# Reviewing a minibinder for shikimate kinase

The target is shikimate kinase from Lewinellaceae, an enzyme of the pathway that leads to aromatic amino acids. The binder has 73 residues. All structures and binding effects here are computed rather than measured.

Target sequence: MDHQTHFSPLLPEPGIVFLTGFMGSGKTHTGRLLAEALSVPFVDLDDLIESVTTKSISTLFADYGEANFRLLESRILRSILGNPVVATGGGAPCYFEGMQYMNSVGTTVFLDPSEDILFDRLVAERAHRPLLQEDRALRELINGEMTVRRSTYEQAVLTLSYDSDQFPVVDQLLERLRERE

Starting binder: MTKEEQFRALRQFARIFGAVAEFLRDLPDPELKEDLKRRLTRAFRRAYRLFRRGGDDDAARSITRRGERVLAV

Computed backbone of the complex, before any changes:
Amino acid sequence: MDHQTHFSPLLPEPGIVFLTGFMGSGKTHTGRLLAEALSVPFVDLDDLIESVTTKSISTLFADYGEANFRLLESRILRSILGNPVVATGGGAPCYFEGMQYMNSVGTTVFLDPSEDILFDRLVAERAHRPLLQEDRALRELINGEMTVRRSTYEQAVLTLSYDSDQFPVVDQLLERLRERE
Amino acid sequence: MTKEEQFRALRQFARIFGAVAEFLRDLPDPELKEDLKRRLTRAFRRAYRLFRRGGDDDAARSITRRGERVLAV
């Protein structure tokens, strides 16, 4: 129990914050804004992996295979120090007890927009992901991956579920983080 | 860059490259291992130049020593 008047500062001090959720959940966008609001560094785990290896994520899968990629991802995740906001890849919580690790060293957030929001965002990115060209295939992918992963994401300390792009994600995260202090 | 910021950056750098060294140790394919070693050598050289430009010769030597450890796996 701290001895200072809790919540005296306008900004919470949550330590390291991990954003989790499916692709299209806004982890990078939200993470960058949250880091700015908290005056801490922002780390995108996929960008960090690509910087260290000088390979894209897709090239790492093709060259090394998924098993090796997940091991590399897990080791780099566990190497992050300080109090950054970290946007994790969608699979990072799901392998090598990644969610359990993140809960042990920081505060985890599950960004949980509705399936319709995920679909709309991923449709806009479809030109860069040829396997997702059919609407039915994209919805089946979203539903299938969320069915497998939701129980892991729901182990996050904070869950932020919403069904409107007008939802004030960063302000709500700041409020929820402040309430925990 | 302040002295405290330099130490923090060095610690983060060392942690990341240590994690990659552990990954390399577990990687069975020698061609993939050598490919990643070459890429890491270039990354170490860039980091060395950045710390040397900042006037931190101890950090630059530490980066070189750590790079040699990673490449020895």

The site spans target helices and loops from Leu48 to Leu81. The binder's first helix lies along target Leu71, Arg75, Ser79 and Leu81, while its second meets target Thr53, Thr54, Lys55 and Tyr64. Each trial is compared with the baseline, the best design so far.

## Trial 1: Q12L and L32N

The predicted effect of Q12L and L32N is much weaker binding. Binder Gln12 hydrogen-bonds to the backbone of target Ser79 and Leu81, which a leucine side chain cannot do. Binder Leu32 rests against target Asp63 and Tyr64, where asparagine offers less nonpolar surface. The variant has no reliable placement, and either change could be responsible.

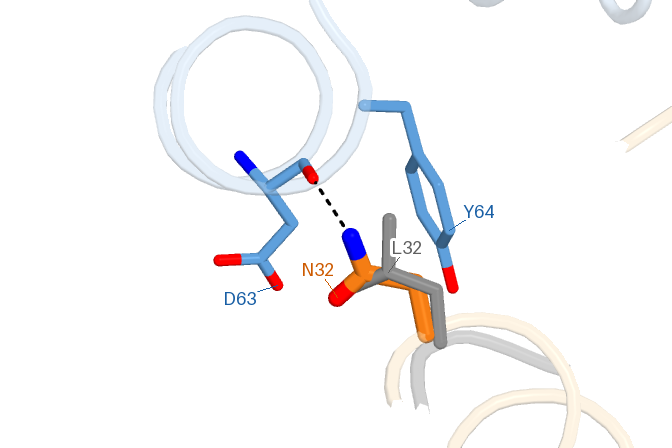
L32N beside target Asp63 and Tyr64, with the old side chain gray, the new one orange and target residues blue. Throughout, dashed lines are the polar contacts of just the one model drawn; the discussion ignores those that don't recur across predictions.

## Trial 2: D26E and L36F

D26E and L36F in the binder leave predicted binding about as it is. Glu26 keeps the salt bridge to target Arg75 and reaches Leu71. Binder Phe36 extends beyond target Thr53 to Tyr64 and Leu72. Lost hydrogen bonds from binder Arg39 to target Thr54 may offset that extra packing. The baseline stays.

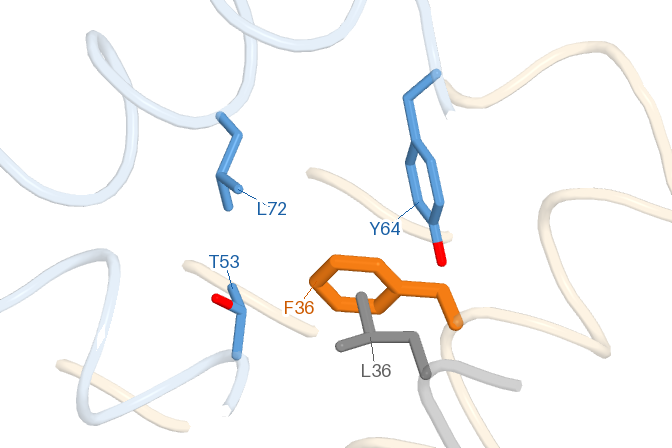
L36F with target Thr53, Tyr64 and Leu72.

## Trial 3: R15Y and E22F

As a result of R15Y and E22F, much of the predicted affinity is lost. Binder Arg15 hydrogen-bonds to the backbone of target Arg78, and binder Glu22 forms a salt bridge with target Arg75. The replacements remove both charges and add bulky rings, but with no dependable model of the complex, the cause remains uncertain.

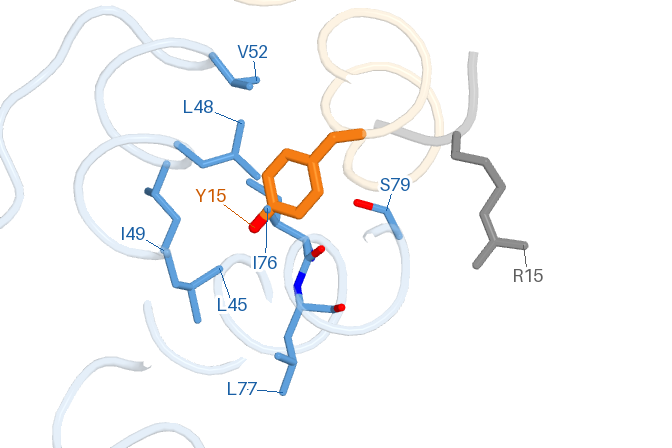
R15Y laid onto the earlier design's pose, with target Leu48, Val52, Ile76 and Ser79 among the residues drawn.

## Trial 4: R11I and R15M

The R11I and R15M variant shows far poorer predicted binding. Binder Arg11 only grazes target Leu81, whereas binder Arg15 lies against Ser79 and Leu81. Both replacements are nonpolar, and methionine cannot supply the hydrogen bond to target Arg78. The variant finds no settled position, so its contacts offer no explanation.

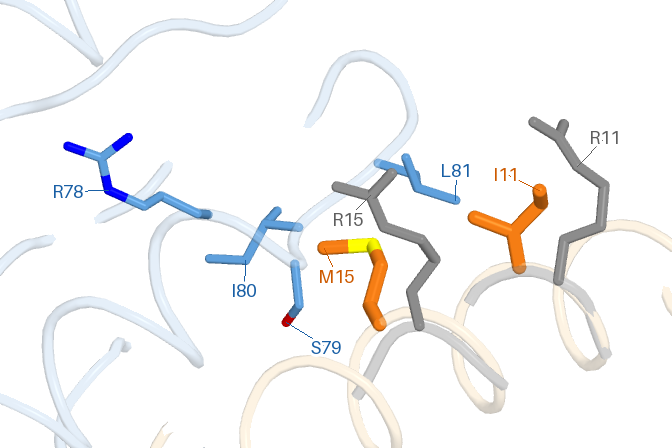
R15M and R11I laid onto the earlier design's pose, beside target Arg78, Ser79, Ile80 and Leu81.

## Trial 5: L36M and L40A

The expected effect of L36M and L40A is stronger binding. Binder Met36 keeps leucine's contact with target Thr53 and adds packing and a backbone hydrogen bond with Tyr64. Binder residue 40 only brushes target Val52, before and after. Flexible methionine may fit more easily than phenylalanine, though Ala40 could also contribute. Both changes enter the baseline.

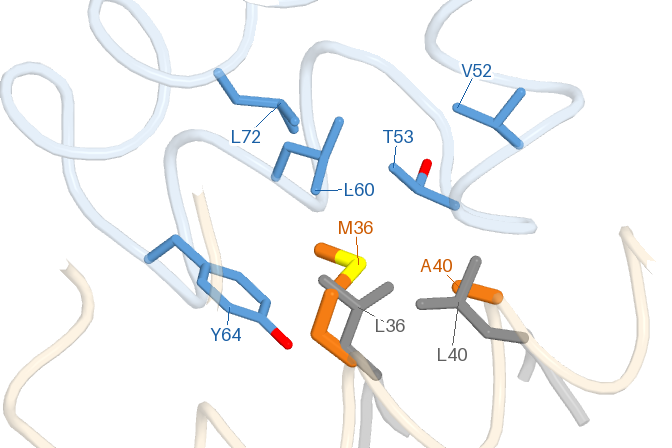
L36M and L40A with target Val52, Thr53, Leu60, Tyr64 and Leu72.

## Trial 6: R15A and I16T

R15A and I16T in the binder make little difference to predicted binding. Ala15 gives up the hydrogen bond to target Arg78 but still touches Leu81. Binder Thr16 retains isoleucine's contacts with target Leu48 and Val52, adds Ile76 and hydrogen-bonds to Ser79. Arginine seems dispensable in this pairing, but neither change is kept.

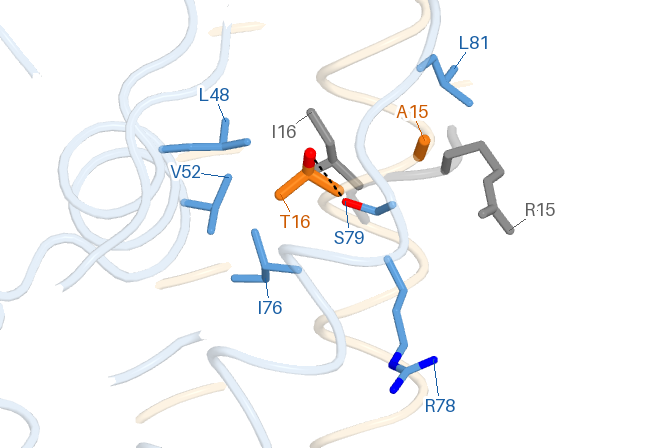
I16T and R15A with target Leu48, Val52, Ile76, Arg78, Ser79 and Leu81.

## Trial 7: R15D and L32I

With R15D and L32I, predicted affinity falls sharply. Binder Asp15 loses the bond to target Arg78 and scarcely reaches Ser79 and Leu81. Binder Ile32 still touches target Tyr64, but the backbone hydrogen bonds from binder residues 32 and 36 to that tyrosine disappear. Isoleucine branches close to the backbone, which may disturb the fit.

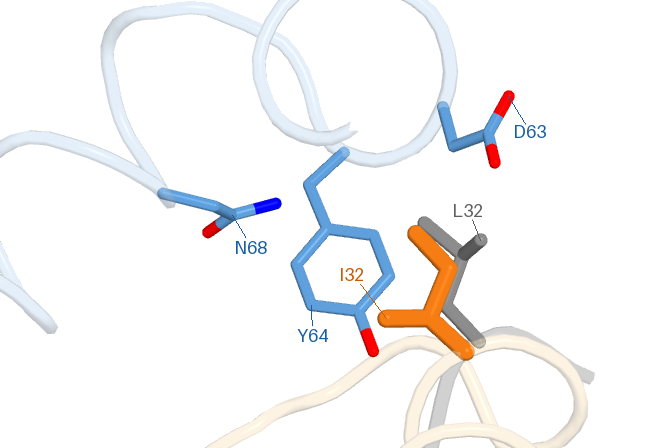
L32I with target Asp63, Tyr64 and Asn68.

## Trial 8: F17Q and R39G

The F17Q and R39G variant shows better predicted binding. Binder Gln17 gives up phenylalanine's contact with target Val52. Binder Arg39 lies against target Thr53 and Lys55 and hydrogen-bonds to Thr54, while Gly39 meets Thr54 through its own backbone. Removing a positive charge beside Lys55 plausibly helps, and binder Arg42 now touches target Thr54. Both changes join the baseline, their separate effects unknown.

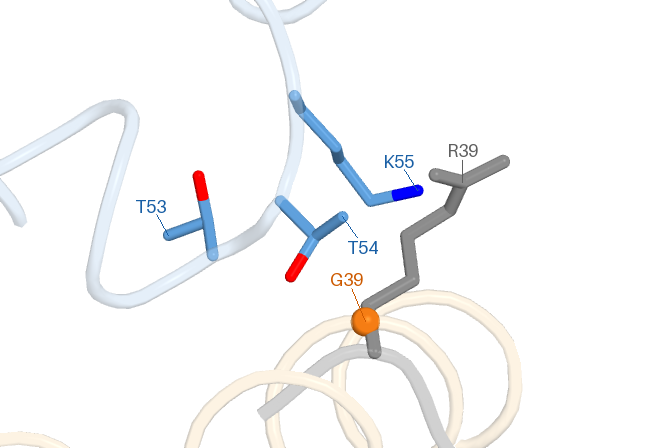
R39G with target Thr53, Thr54 and Lys55.

## Trial 9: L32Y and R42Q

The modelled effect of L32Y and R42Q is much weaker binding. Binder Tyr32 preserves the interactions with target Tyr64 and adds packing and a hydrogen bond with Asp63. Binder Gln42 stays against target Thr54 and removes a like charge near Lys55. These contacts look favorable and do not explain the loss.

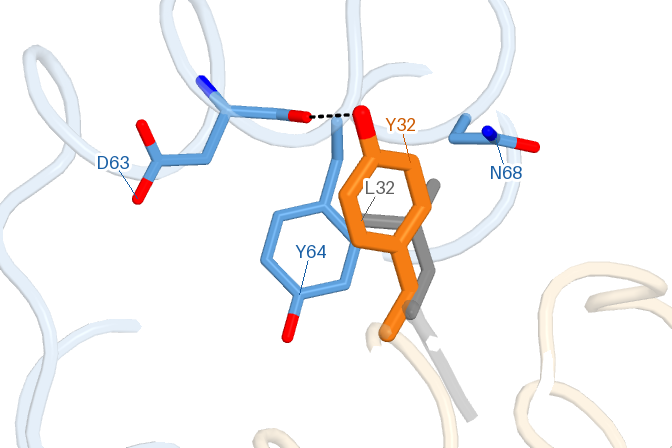
L32Y with target Asp63, Tyr64 and Asn68.

## Trial 10: I16N and L32G

I16N and L32G in the binder greatly weaken predicted binding. Asparagine puts a polar group where binder Ile16 meets target Val52. Glycine removes the binder side chain that covers target Tyr64 and may loosen the second helix. No trustworthy binding arrangement emerges to tell these effects apart.

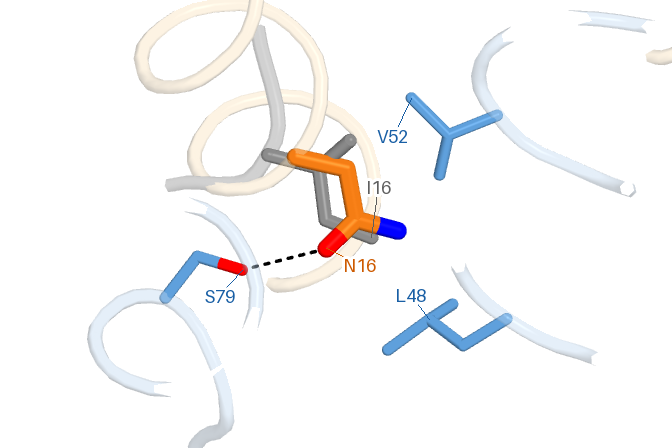
I16N with target Leu48, Val52 and Ser79.

## Trial 11: R11F and R46G

As a result of R11F and R46G, predicted affinity is lost. Binder Phe11 touches target Leu81, as arginine does. Binder Gly46 loses arginine's hydrogen bond to the backbone of target Ser51 and makes no lasting contact. That missing bond is a plausible cause, although neither change is tested alone.

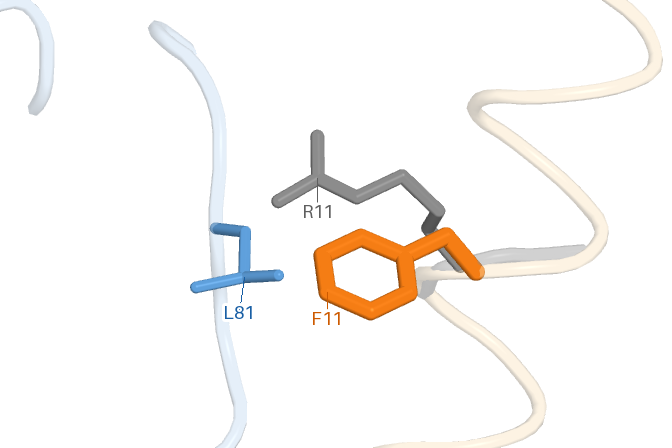
R11F beside target Leu81.

## Trial 12: L10F, R15A, I16N and G54L

The variant with L10F, R15A, I16N and G54L shows better predicted binding. Binder Ala15 loses the bond to target Arg78 but sits against Ser79 and Leu81. Binder Asn16 keeps the contact with target Val52 and adds a hydrogen bond to Ser79, while binder Ala19 gains contact with target Ile76.

Smaller side chains may let the first helix settle closer. Binder residues 10 and 54 stay clear of the target, though indirect effects are possible. All four changes enter the baseline. Since asparagine is tolerated here, L32G becomes the likelier cause of the loss in trial 10.

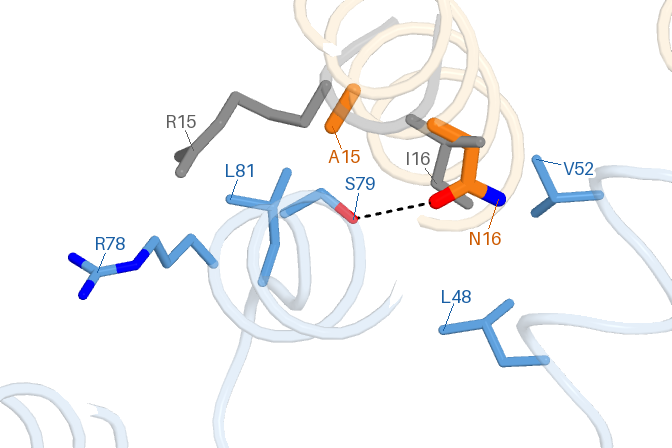
R15A and I16N with target Leu48, Val52, Arg78, Ser79 and Leu81.

## Trial 13: A19L and L32A

The predicted effect of A19L and L32A is far weaker binding. Binder Ala19 fits against target Arg75 and Ile76, where leucine may be too large. Alanine at binder position 32 offers little surface to target Tyr64. Both explanations are tentative, because the variant cannot be placed with any certainty.

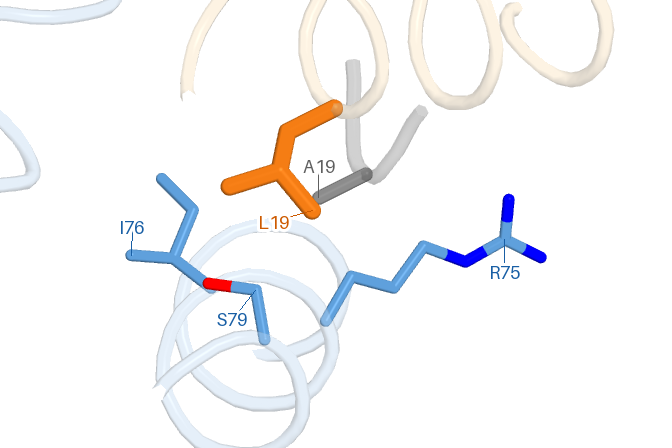
A19L with target Arg75, Ile76 and Ser79.

## Trial 14: D26E and A47M

D26E and A47M in the binder leave predicted binding essentially unchanged. Like aspartate in this baseline, Glu26 touches target Leu71 and pairs with Arg75, so either acid seems to serve. Binder residue 47 stays off the interface, and binder Arg46 loses a hydrogen bond to target Thr54. Neither change is carried forward.

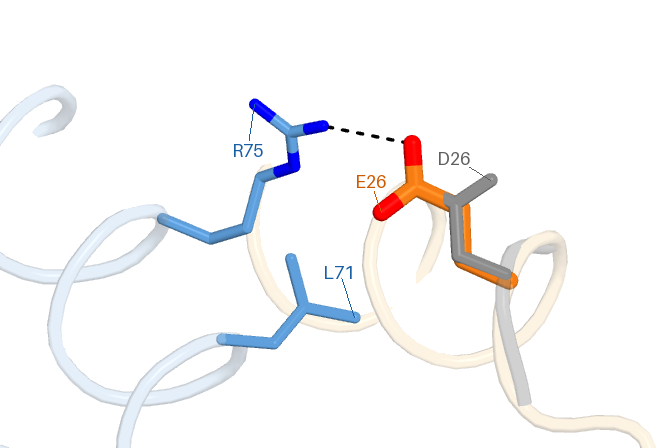
D26E with target Leu71 and Arg75.

## Trial 15: A15D and E22D

With A15D and E22D, a large amount of predicted affinity is lost. Binder Asp15 leaves target Ser79 and Leu81, and the shorter binder Asp22 loses the salt bridge to target Arg75. The binder shifts, breaking hydrogen bonds from its Gln12 to target Ser79 and from its Gly39 to target Thr54. An acid may be poorly suited beside nonpolar Leu81, and aspartate may lack the reach needed at position 22.

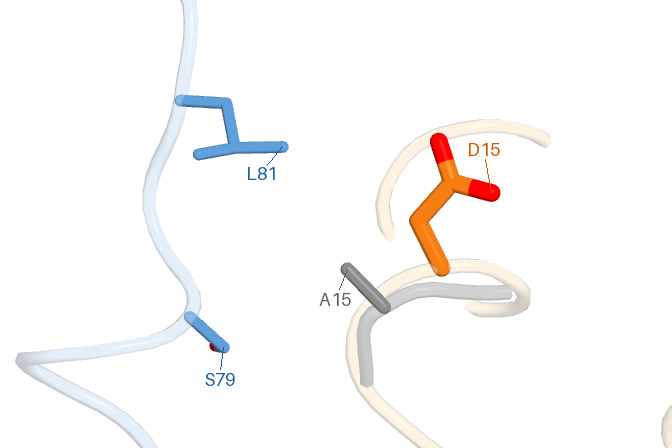
A15D with target Ser79 and Leu81.

## Trial 16: A15L, E22K, F23I and L27P

The variant with A15L, E22K, F23I and L27P shows much poorer predicted binding. In the binder, Leu15 adds bulk and Lys22 reverses the charge facing target Arg75. Binder Ile23 removes the ring against target Asn68, Leu71 and Leu72, and binder Pro27 constrains the loop beside target Tyr64. With no credible placement, no single change can be blamed.

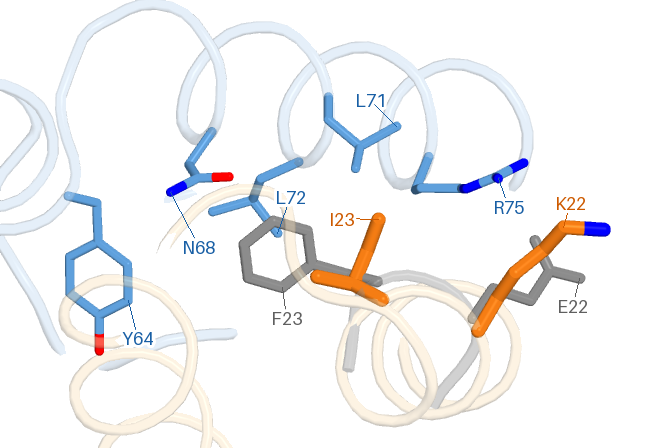
F23I and E22K laid onto the earlier design's pose, with target Tyr64, Asn68, Leu71, Leu72 and Arg75.

## Trial 17: N16F and M36Q

The computed effect of N16F and M36Q is much weaker binding. Binder Phe16 reaches target Leu48 and Ile80 but gives up the hydrogen bond to Ser79. Binder Gln36 only skims target Thr53, Lys55 and Tyr64, and hydrogen bonds to Tyr64 from binder residues 32, 35 and 36 vanish. The ring may push the binder outward, or glutamine may be too polar to replace methionine.

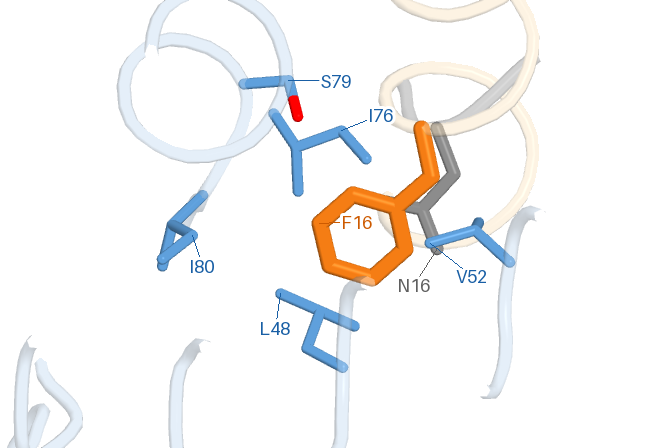
N16F with target Leu48, Val52, Ile76, Ser79 and Ile80.

## Trial 18: L32I and R46E

L32I and R46E in the binder severely weaken predicted binding. As in trial 7, Ile32 loses the backbone hydrogen bond to target Tyr64, and binder Leu27 loses contact with that ring. Binder Glu46 forfeits arginine's hydrogen bonds to target Ser51 and Thr54. Both changes echo earlier losses, so both may contribute.

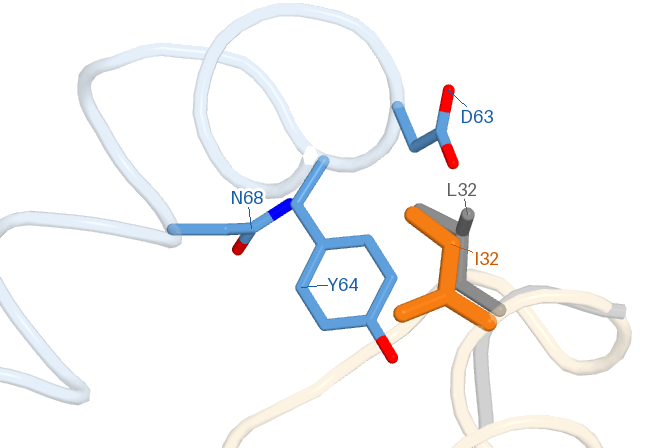
L32I with target Asp63, Tyr64 and Asn68.

## The best design

The best design is the variant from trial 12, which carries L10F, R15A, I16N, F17Q, L36M, R39G, L40A and G54L. It is predicted to bind far better than the starting binder, and its interface is modelled with confidence.

Final binder: MTKEEQFRAFRQFAANQGAVAEFLRDLPDPELKEDMKRGATRAFRRAYRLFRRLGDDDAARSITRRGERVLAV

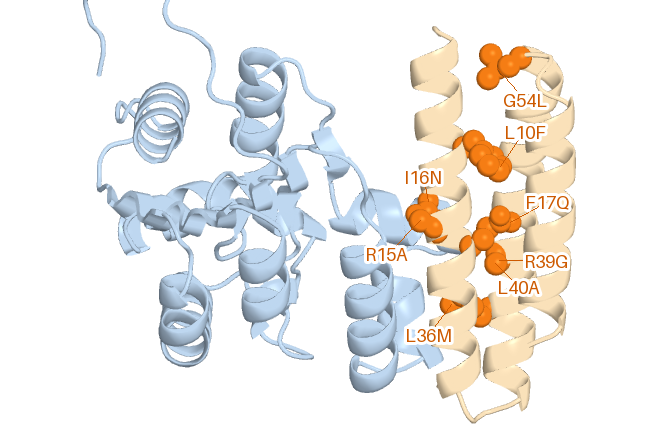
The whole final complex, with the target pale blue, the binder pale orange and side chains that differ from the start as orange spheres.

## What this target wants

Because changes always come in groups, these preferences are inferences. Around target Tyr64, the predictions favor leucine at binder position 32 and methionine at 36, supported by Leu27 and Asp35. Every variant that replaces Leu32 is predicted to bind far worse, even when it adds contacts. At position 36, nonpolar side chains fare better than glutamine.

Along the first helix, the predictions favor keeping binder Gln12 for the backbone of target Ser79 and Leu81, and binder Phe23 for target Leu71 and Leu72. Binder Glu22 and either acid at 26 complement target Arg75. Alanine suits binder positions 15 and 19, and a compact polar residue at 16 can touch target Val52 while bonding to Ser79.

Near target Ser51, Thr54 and Lys55, the predictions favor glycine at binder position 39, with arginine retained at 42 and 46. They argue against aspartate or large uncharged residues at 15, added bulk at 16 or 19, and any replacement tried for Glu22 or Arg46.